# Tuning a minibinder against nicotinamide-nucleotide adenylyltransferase

The target is nicotinamide-nucleotide adenylyltransferase from *Methanosphaerula palustris*.

Target sequence: MGRAFYIGRFQPYHYGHQSVLKRIAETADEIIIGIGSAQLSHEVNNPFTAGERVLMITRALAHLDCPYYVIPIEDIQRNALWVAHVRSMTPPFDRVYSSNPLVVRLFAEVGISVESPSMYERETHCGTAIRELMLNGEPWEDRVPPAVVSVIREIDGVERLQQIAGSD

Starting binder: GKARFKELMKILEENFLQMDDDDAMEAIDEMFELIKQDPSFLDMHGRKVEQNKAEGRPDKAEILAAVYDVLLSEWKAAQ

The predicted pose of the binder on its target:
Amino acid sequence: MGRAFYIGRFQPYHYGHQSVLKRIAETADEIIIGIGSAQLSHEVNNPFTAGERVLMITRALAHLDCPYYVIPIEDIQRNALWVAHVRSMTPPFDRVYSSNPLVVRLFAEVGISVESPSMYERETHCGTAIRELMLNGEPWEDRVPPAVVSVIREIDGVERLQQIAGSD
Amino acid sequence: GKARFKELMKILEENFLQMDDDDAMEAIDEMFELIKQDPSFLDMHGRKVEQNKAEGRPDKAEILAAVYDVLLSEWKAAQ
Repeated sequence: MGRAFYIGRFQPYHYGHQSVLKRIAETADEIIIGIGSAQLSHEVNNPFTAGERVLMITRALAHLDCPYYVIPIEDIQRNALWVAHVRSMTPPFDRVYSSNPLVVRLFAEVGISVESPSMYERETHCGTAIRELMLNGEPWEDRVPPAVVSVIREIDGVERLQQIAGSD
Repeated sequence: GKARFKELMKILEENFLQMDDDDAMEAIDEMFELIKQDPSFLDMHGRKVEQNKAEGRPDKAEILAAVYDVLLSEWKAAQ
């Protein structure tokens, strides 16, 4: 069975992530969606908890025809151990999707192929750009699936981010 | 300029697993635009990799080396 691995922070999950996952679903039997930096939340660059990010992803992908697993993975600061750390937290996989050059290198060293997906309208659909819009009180909702908008509103996520940034 | 290039190197070397692919690629793209304006930044990047090795920071050196290889490859392709 061909199982693909795709990791991101999803702060928040957005259409760039969704376009990659939909393309992976065309050729993979199952998808492992790793939530990196799972231990971080309530920071300007990481406003949402891992559980909230799980909720965003699972609601956005409720009708994906490909089985998937959403697995929070905490950071580890030892590059040489990182692939083993990931593999200890996940079912076996034989494909990785990443554009991060270190991720590509680390998986290549253990003989796992990495594909580097094109991000849908990368400049418009990136976590940094979306969080900047939220901070500035500008419209951000068209950058994420409607299910993600609903989750962020449910948790008062924009207010959380603005309060964290304004605490000084 | 030079200060921004150094800032981007610091961002990348500190926590490679804390950046989504889109954020990492934005940083790398900006570094490449700065190199196009001043190719000496590529040499400075290479020296920082060697400095991290020499000063006992092998994980940071490995991160920056991976970024350096991408930038060097793109620079050679653009010549």

Every structure and binding change described here is a computational prediction, not a laboratory observation.

## Binder helix 2 and its surroundings

Problem: Binder Asp22 contacts target Cys126 and Gly127, while binder Glu26 grazes target Arg122. Are Asp22→Asn and Glu26→Val likely to hurt the interaction?

Solution: No, predicted binding improves greatly, and this variant becomes the working design. Asn22 hydrogen-bonds to the target's His125 backbone, and Val26 rests against target Arg122 and Glu123. Better packing and less negative charge may both contribute.

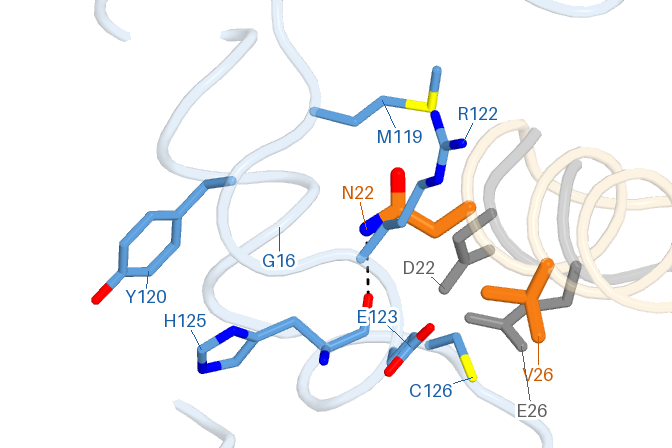
Asp22→Asn and Glu26→Val (old side chains gray, new orange) with target Arg122, Glu123 and His125 (blue). These views use one predicted model apiece and draw its polar contacts as dashes; some don't hold up in repeat predictions, and the text doesn't count them.

Problem: Binder Asp21 hydrogen-bonds to target Ser98 and the backbone of Ser99 and Asn100. Does Asp21→His make the association less stable?

Solution: Yes, the modelled association is far less stable. No reliable pose emerges, perhaps because a ring cannot fit where the small carboxylate sits.

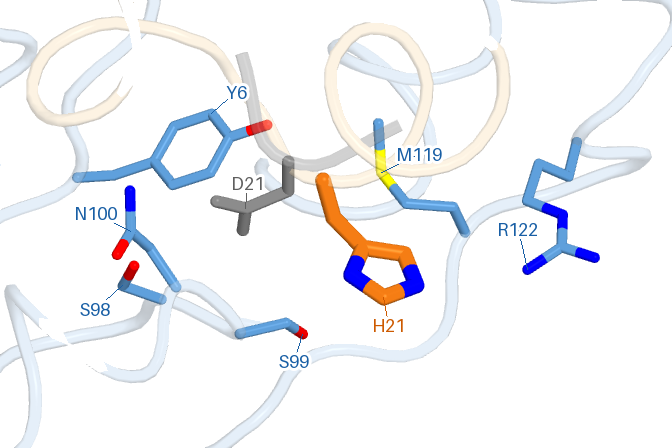
Asp21→His beside target Ser98, Ser99 and Asn100.

Problem: Binder Met19 only brushes target Arg9 and Asn100, while Asp21 holds the target's Ser98 loop. Do Met19→Thr and Asp21→Asn make a better binder than the working design?

Solution: No, a far poorer one is predicted. Thr19 stays peripheral, and Asn21 lacks the bond to target Asn100. That loop may prefer a charged acceptor, though neither substitution is tested alone.

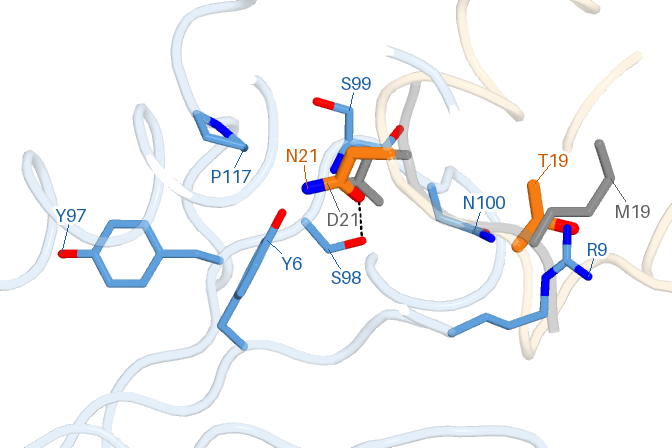
Met19→Thr and Asp21→Asn with target Arg9, Ser98 and Asn100.

Problem: Binder Gln18 contacts target Arg9 and Asp75, and binder Ala66 lies against target Pro101 and Leu102. Do Gln18→Asn and Ala66→Trp strengthen or weaken binding?

Solution: They are predicted to weaken it sharply. Asn18 bonds to target Asp75 but loses the backbone bond to Arg9, while Trp66 trades target Leu102 for Arg105. Either shift could unsettle the fit.

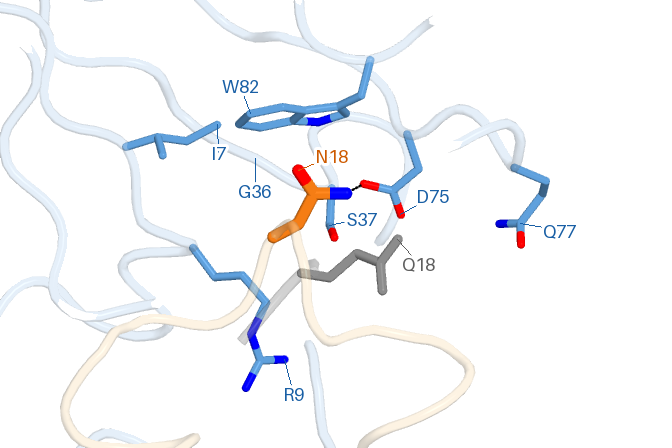
Gln18→Asn near target Arg9 and Asp75.

Problem: Binder Asp23 hydrogen-bonds to target Gly127 and Thr128. Is Asp23→Tyr likely to hurt the interaction?

Solution: Yes, predicted binding suffers badly. Tyr23 leans on target Cys126 and Thr128 without those hydrogen bonds, suggesting that packing cannot replace them.

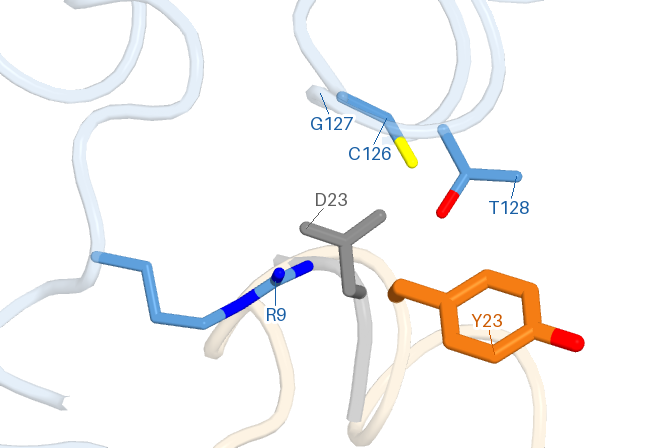
Asp23→Tyr beside target Cys126, Gly127 and Thr128.

Problem: Binder Met25 nestles against target Met119 and Arg122. Does Met25→Glu destabilize the complex?

Solution: Yes, computed stability falls steeply. Glu25 gains a salt bridge to target Arg122 but leaves Met119, and binder Asp20 and Asp21 lose bonds. Another acid may disturb this already acidic stretch.

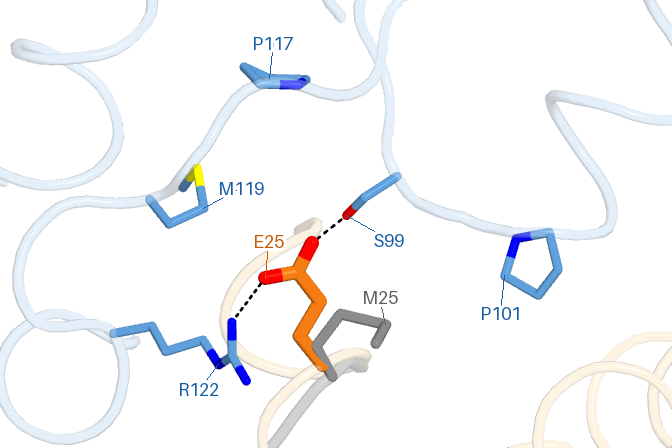
Met25→Glu with target Ser99, Met119 and Arg122.

## The target loops around Asn79 and Cys126

Problem: Binder Asn22 bonds to the target's His125 backbone, and binder Asp59 to target Asn79. Do Asn22→Tyr and Asp59→Ser improve on the working design?

Solution: No, this variant is predicted to bind less well. Tyr22 reaches target His14 and Gly16, but Ser59 nearly lets go of target Asn79. The added contacts apparently cannot offset the lost bonds.

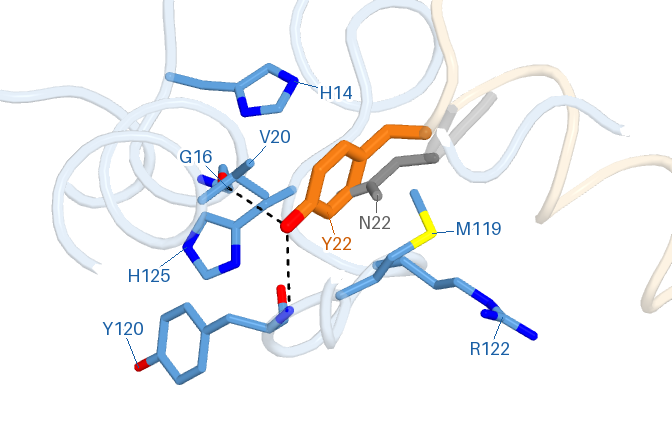
Asn22→Tyr among target His14, Gly16 and His125.

Problem: Binder Asp59 and Glu62 both hydrogen-bond to target Asn79. Do Asp59→Pro and Glu62→Asp strengthen or weaken binding?

Solution: Much weaker binding is predicted, with no dependable pose. Proline lacks a backbone NH and aspartate has less reach than glutamate, so either might break those bonds.

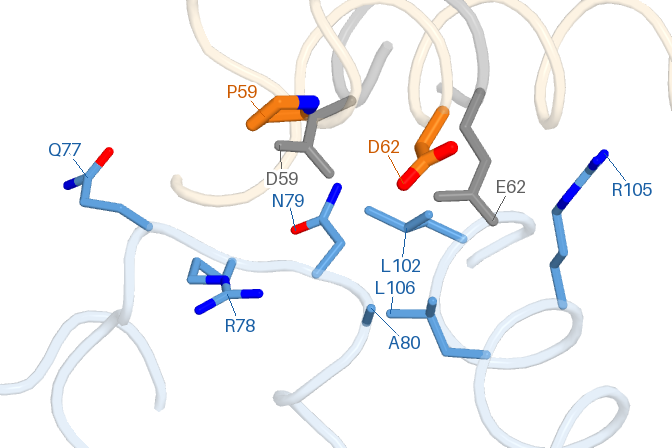
Asp59→Pro and Glu62→Asp near target Asn79 and Leu102.

Problem: Binder Asp23 bonds to target Gly127 and Thr128, whereas binder Ala61 makes no lasting contact. Are Asp23→Glu and Ala61→Tyr likely to hurt?

Solution: Yes, the predicted loss is large, and the binder's placement becomes uncertain. Glutamate may be too long despite keeping the charge, although the tyrosine could also be responsible.

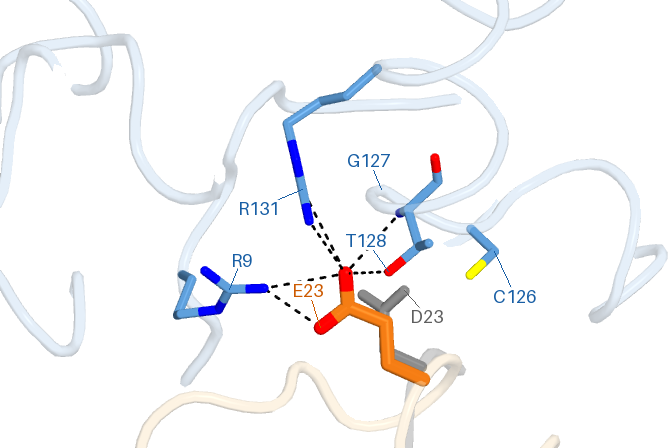
Asp23→Glu with target Gly127, Thr128 and Arg131.

Problem: Binder Asp23 holds target Gly127 and Thr128, and binder Ala66 meets target Pro101 and Leu102. Do Asp23→Gly and Ala66→Trp make the association less stable?

Solution: Yes, far less stable in the model, which settles on no convincing pose. Both the missing carboxylate and the added bulk are plausible causes. The working design still carries only Asp22→Asn and Glu26→Val.

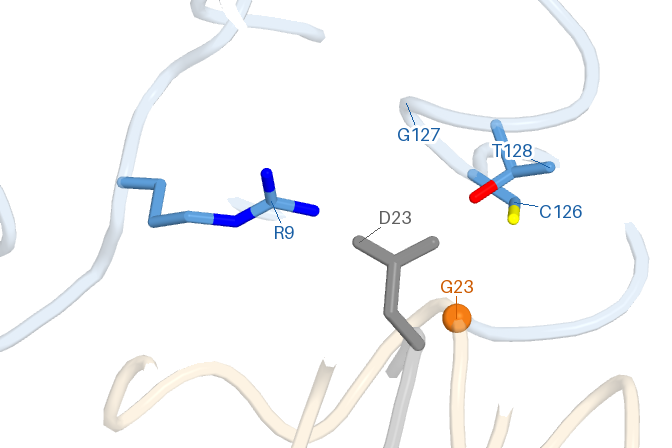
Asp23→Gly beside target Gly127 and Thr128.

## The target surface around Pro101 and Leu102

Problem: Binder Ile63 and Ala66 both touch target Leu102. Do Ile63→Leu and Ala66→Val make a better binder?

Solution: No, the predictions are on par, so the working design stays. Both residues keep their contacts, and Val66 adds target Arg105. This surface seems to tolerate modest nonpolar changes.

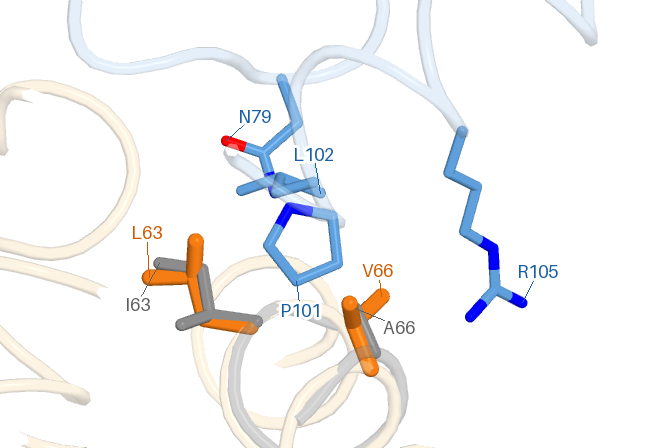
Ile63→Leu and Ala66→Val with target Pro101, Leu102 and Arg105.

Problem: Binder Leu17 sits against target Trp82, Leu102 and Leu106, and binder Val70 against target Pro101. Do Leu17→Ser and Val70→Tyr strengthen or weaken binding?

Solution: They are expected to weaken it. Tyr70 still meets target Pro101, but Ser17 exchanges its hydrophobic contacts for a backbone bond to target Ser37, probably a poor trade.

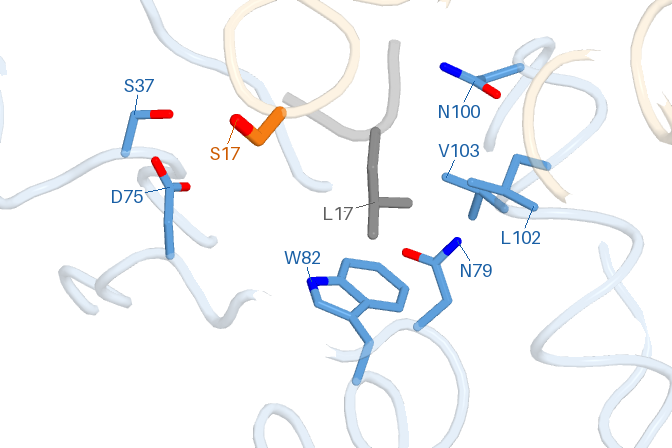
Leu17→Ser near target Ser37, Trp82 and Leu102.

Problem: Binder Ile63 touches target Leu102, and binder Ala65 skims target Arg105. Are Ile63→Asn and Ala65→Ser likely to hurt the interaction?

Solution: No, they are predicted to help greatly, and both join the working design. Asn63 keeps target Leu102 and adds a hydrogen bond to Asn79, while Ser65 still makes little contact. The new bond may explain the gain, but the two effects cannot be separated.

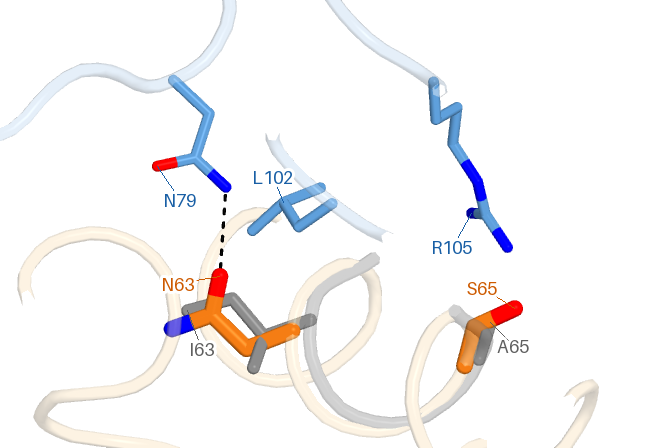
Ile63→Asn and Ala65→Ser with target Asn79, Leu102 and Arg105.

## The target loops at Arg9, Asn79 and Asn100

Problem: The binder's Met19 backbone bonds to target Asn100, and its Asp59 to the target's Asn79 backbone. Do Met19→Glu and Asp59→Ile destabilize the complex?

Solution: Yes, predicted stability drops sharply. Glu19 forms a salt bridge with target Arg9, but binder Asp20 loses its own, and Ile59 hardly reaches target Asn79. The two acids may compete for one arginine.

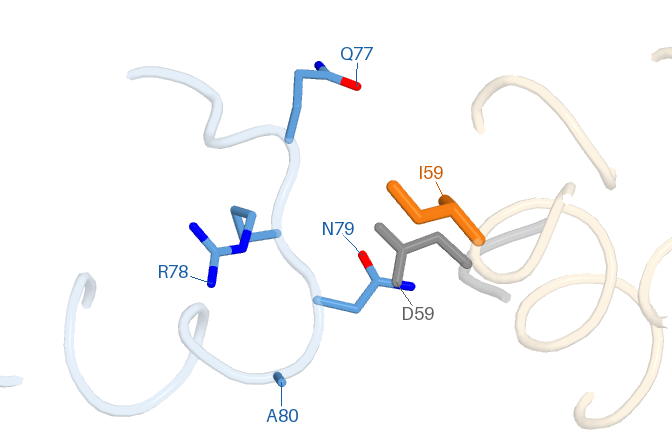
Asp59→Ile beside target Gln77, Arg78 and Asn79.

Problem: Binder Asp20 bonds to target Arg9, Phe10 and His17, and binder Asp29 pairs with target Arg122. Do Asp20→Lys and Asp29→Ser beat the working design?

Solution: No, computed binding is far poorer. Lys20 turns toward target Asp75, and both salt bridges to the target's arginines vanish. Those positive side chains probably need acidic partners.

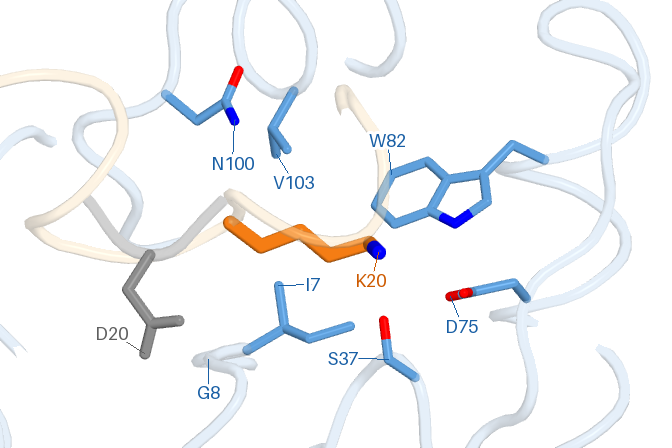
Asp20→Lys with target Ile7, Asp75 and Trp82.

Problem: Binder Asp59 contacts target Arg78 and Asn79, and binder Val70 meets target Pro101. Do Asp59→Gln and Val70→Ile strengthen or weaken binding?

Solution: They are predicted to weaken it greatly. Local contacts survive, and Gln59 even adds a bond to target Asn79, so they do not explain the result. Hydrogen bonds lost at binder Met19 and Asp21 may matter.

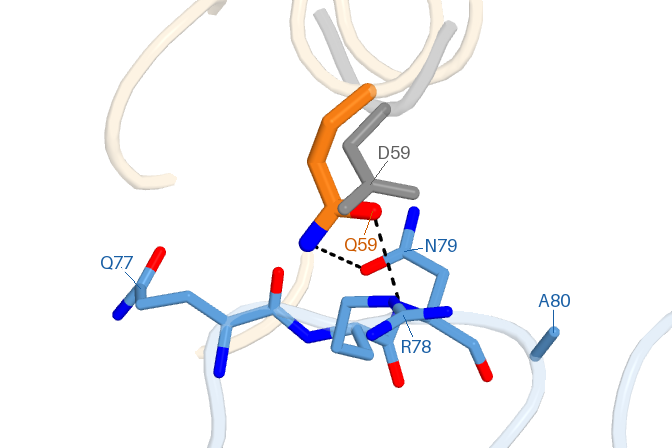
Asp59→Gln near target Arg78 and Asn79.

Problem: Binder Phe16 lies against target Asn100, Pro101 and Leu102. Is Phe16→Leu likely to hurt the interaction?

Solution: No, predicted binding improves, and the working design takes it. Leu16 keeps the same partners, while binder Gln18, Ile28 and Ser65 gain contacts with target Arg9, Pro101 and Arg105, respectively. The smaller side chain may let the binder seat better.

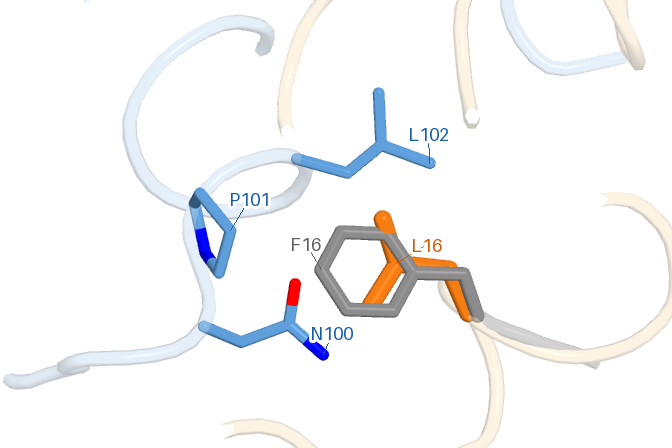
Phe16→Leu with target Asn100, Pro101 and Leu102.

## The whole interface

The best design overall carries Phe16→Leu, Asp22→Asn, Glu26→Val, Ile63→Asn and Ala65→Ser. It has a confidently modelled interface and is predicted to bind far better than the start.

Final sequence: GKARFKELMKILEENLLQMDDNDAMVAIDEMFELIKQDPSFLDMHGRKVEQNKAEGRPDKAENLSAVYDVLLSEWKAAQ

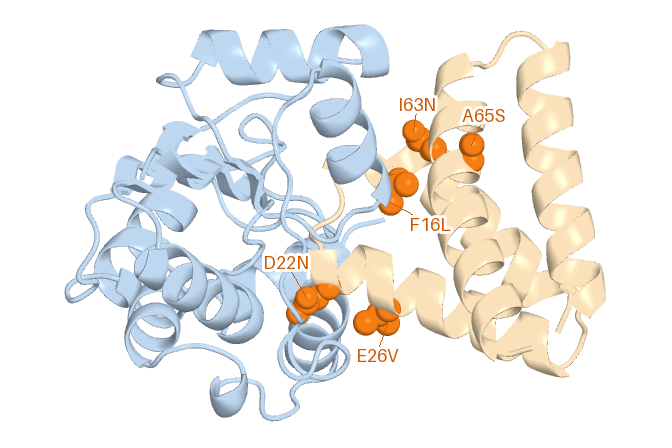
The final complex, with the target pale blue, the binder pale orange and the substituted side chains as orange spheres.

The predictions favor aspartates at binder positions 20, 21, 23 and 59, where they hydrogen-bond to the target's backbone, and an acid at 29 facing target Arg122. They favor nonpolar packing from binder Leu16, Leu17, Met25 and Val26, with compact side chains at 66 and 70. Neutral polar residues appear to suit 22, 63 and 65. Many of these preferences rest on paired substitutions and remain tentative.

The predictions argue against replacing those aspartates, adding acids at 19 or 25, or placing tryptophan at 66. Across these variants, a new contact seldom makes up for disturbing the existing hydrogen bonds.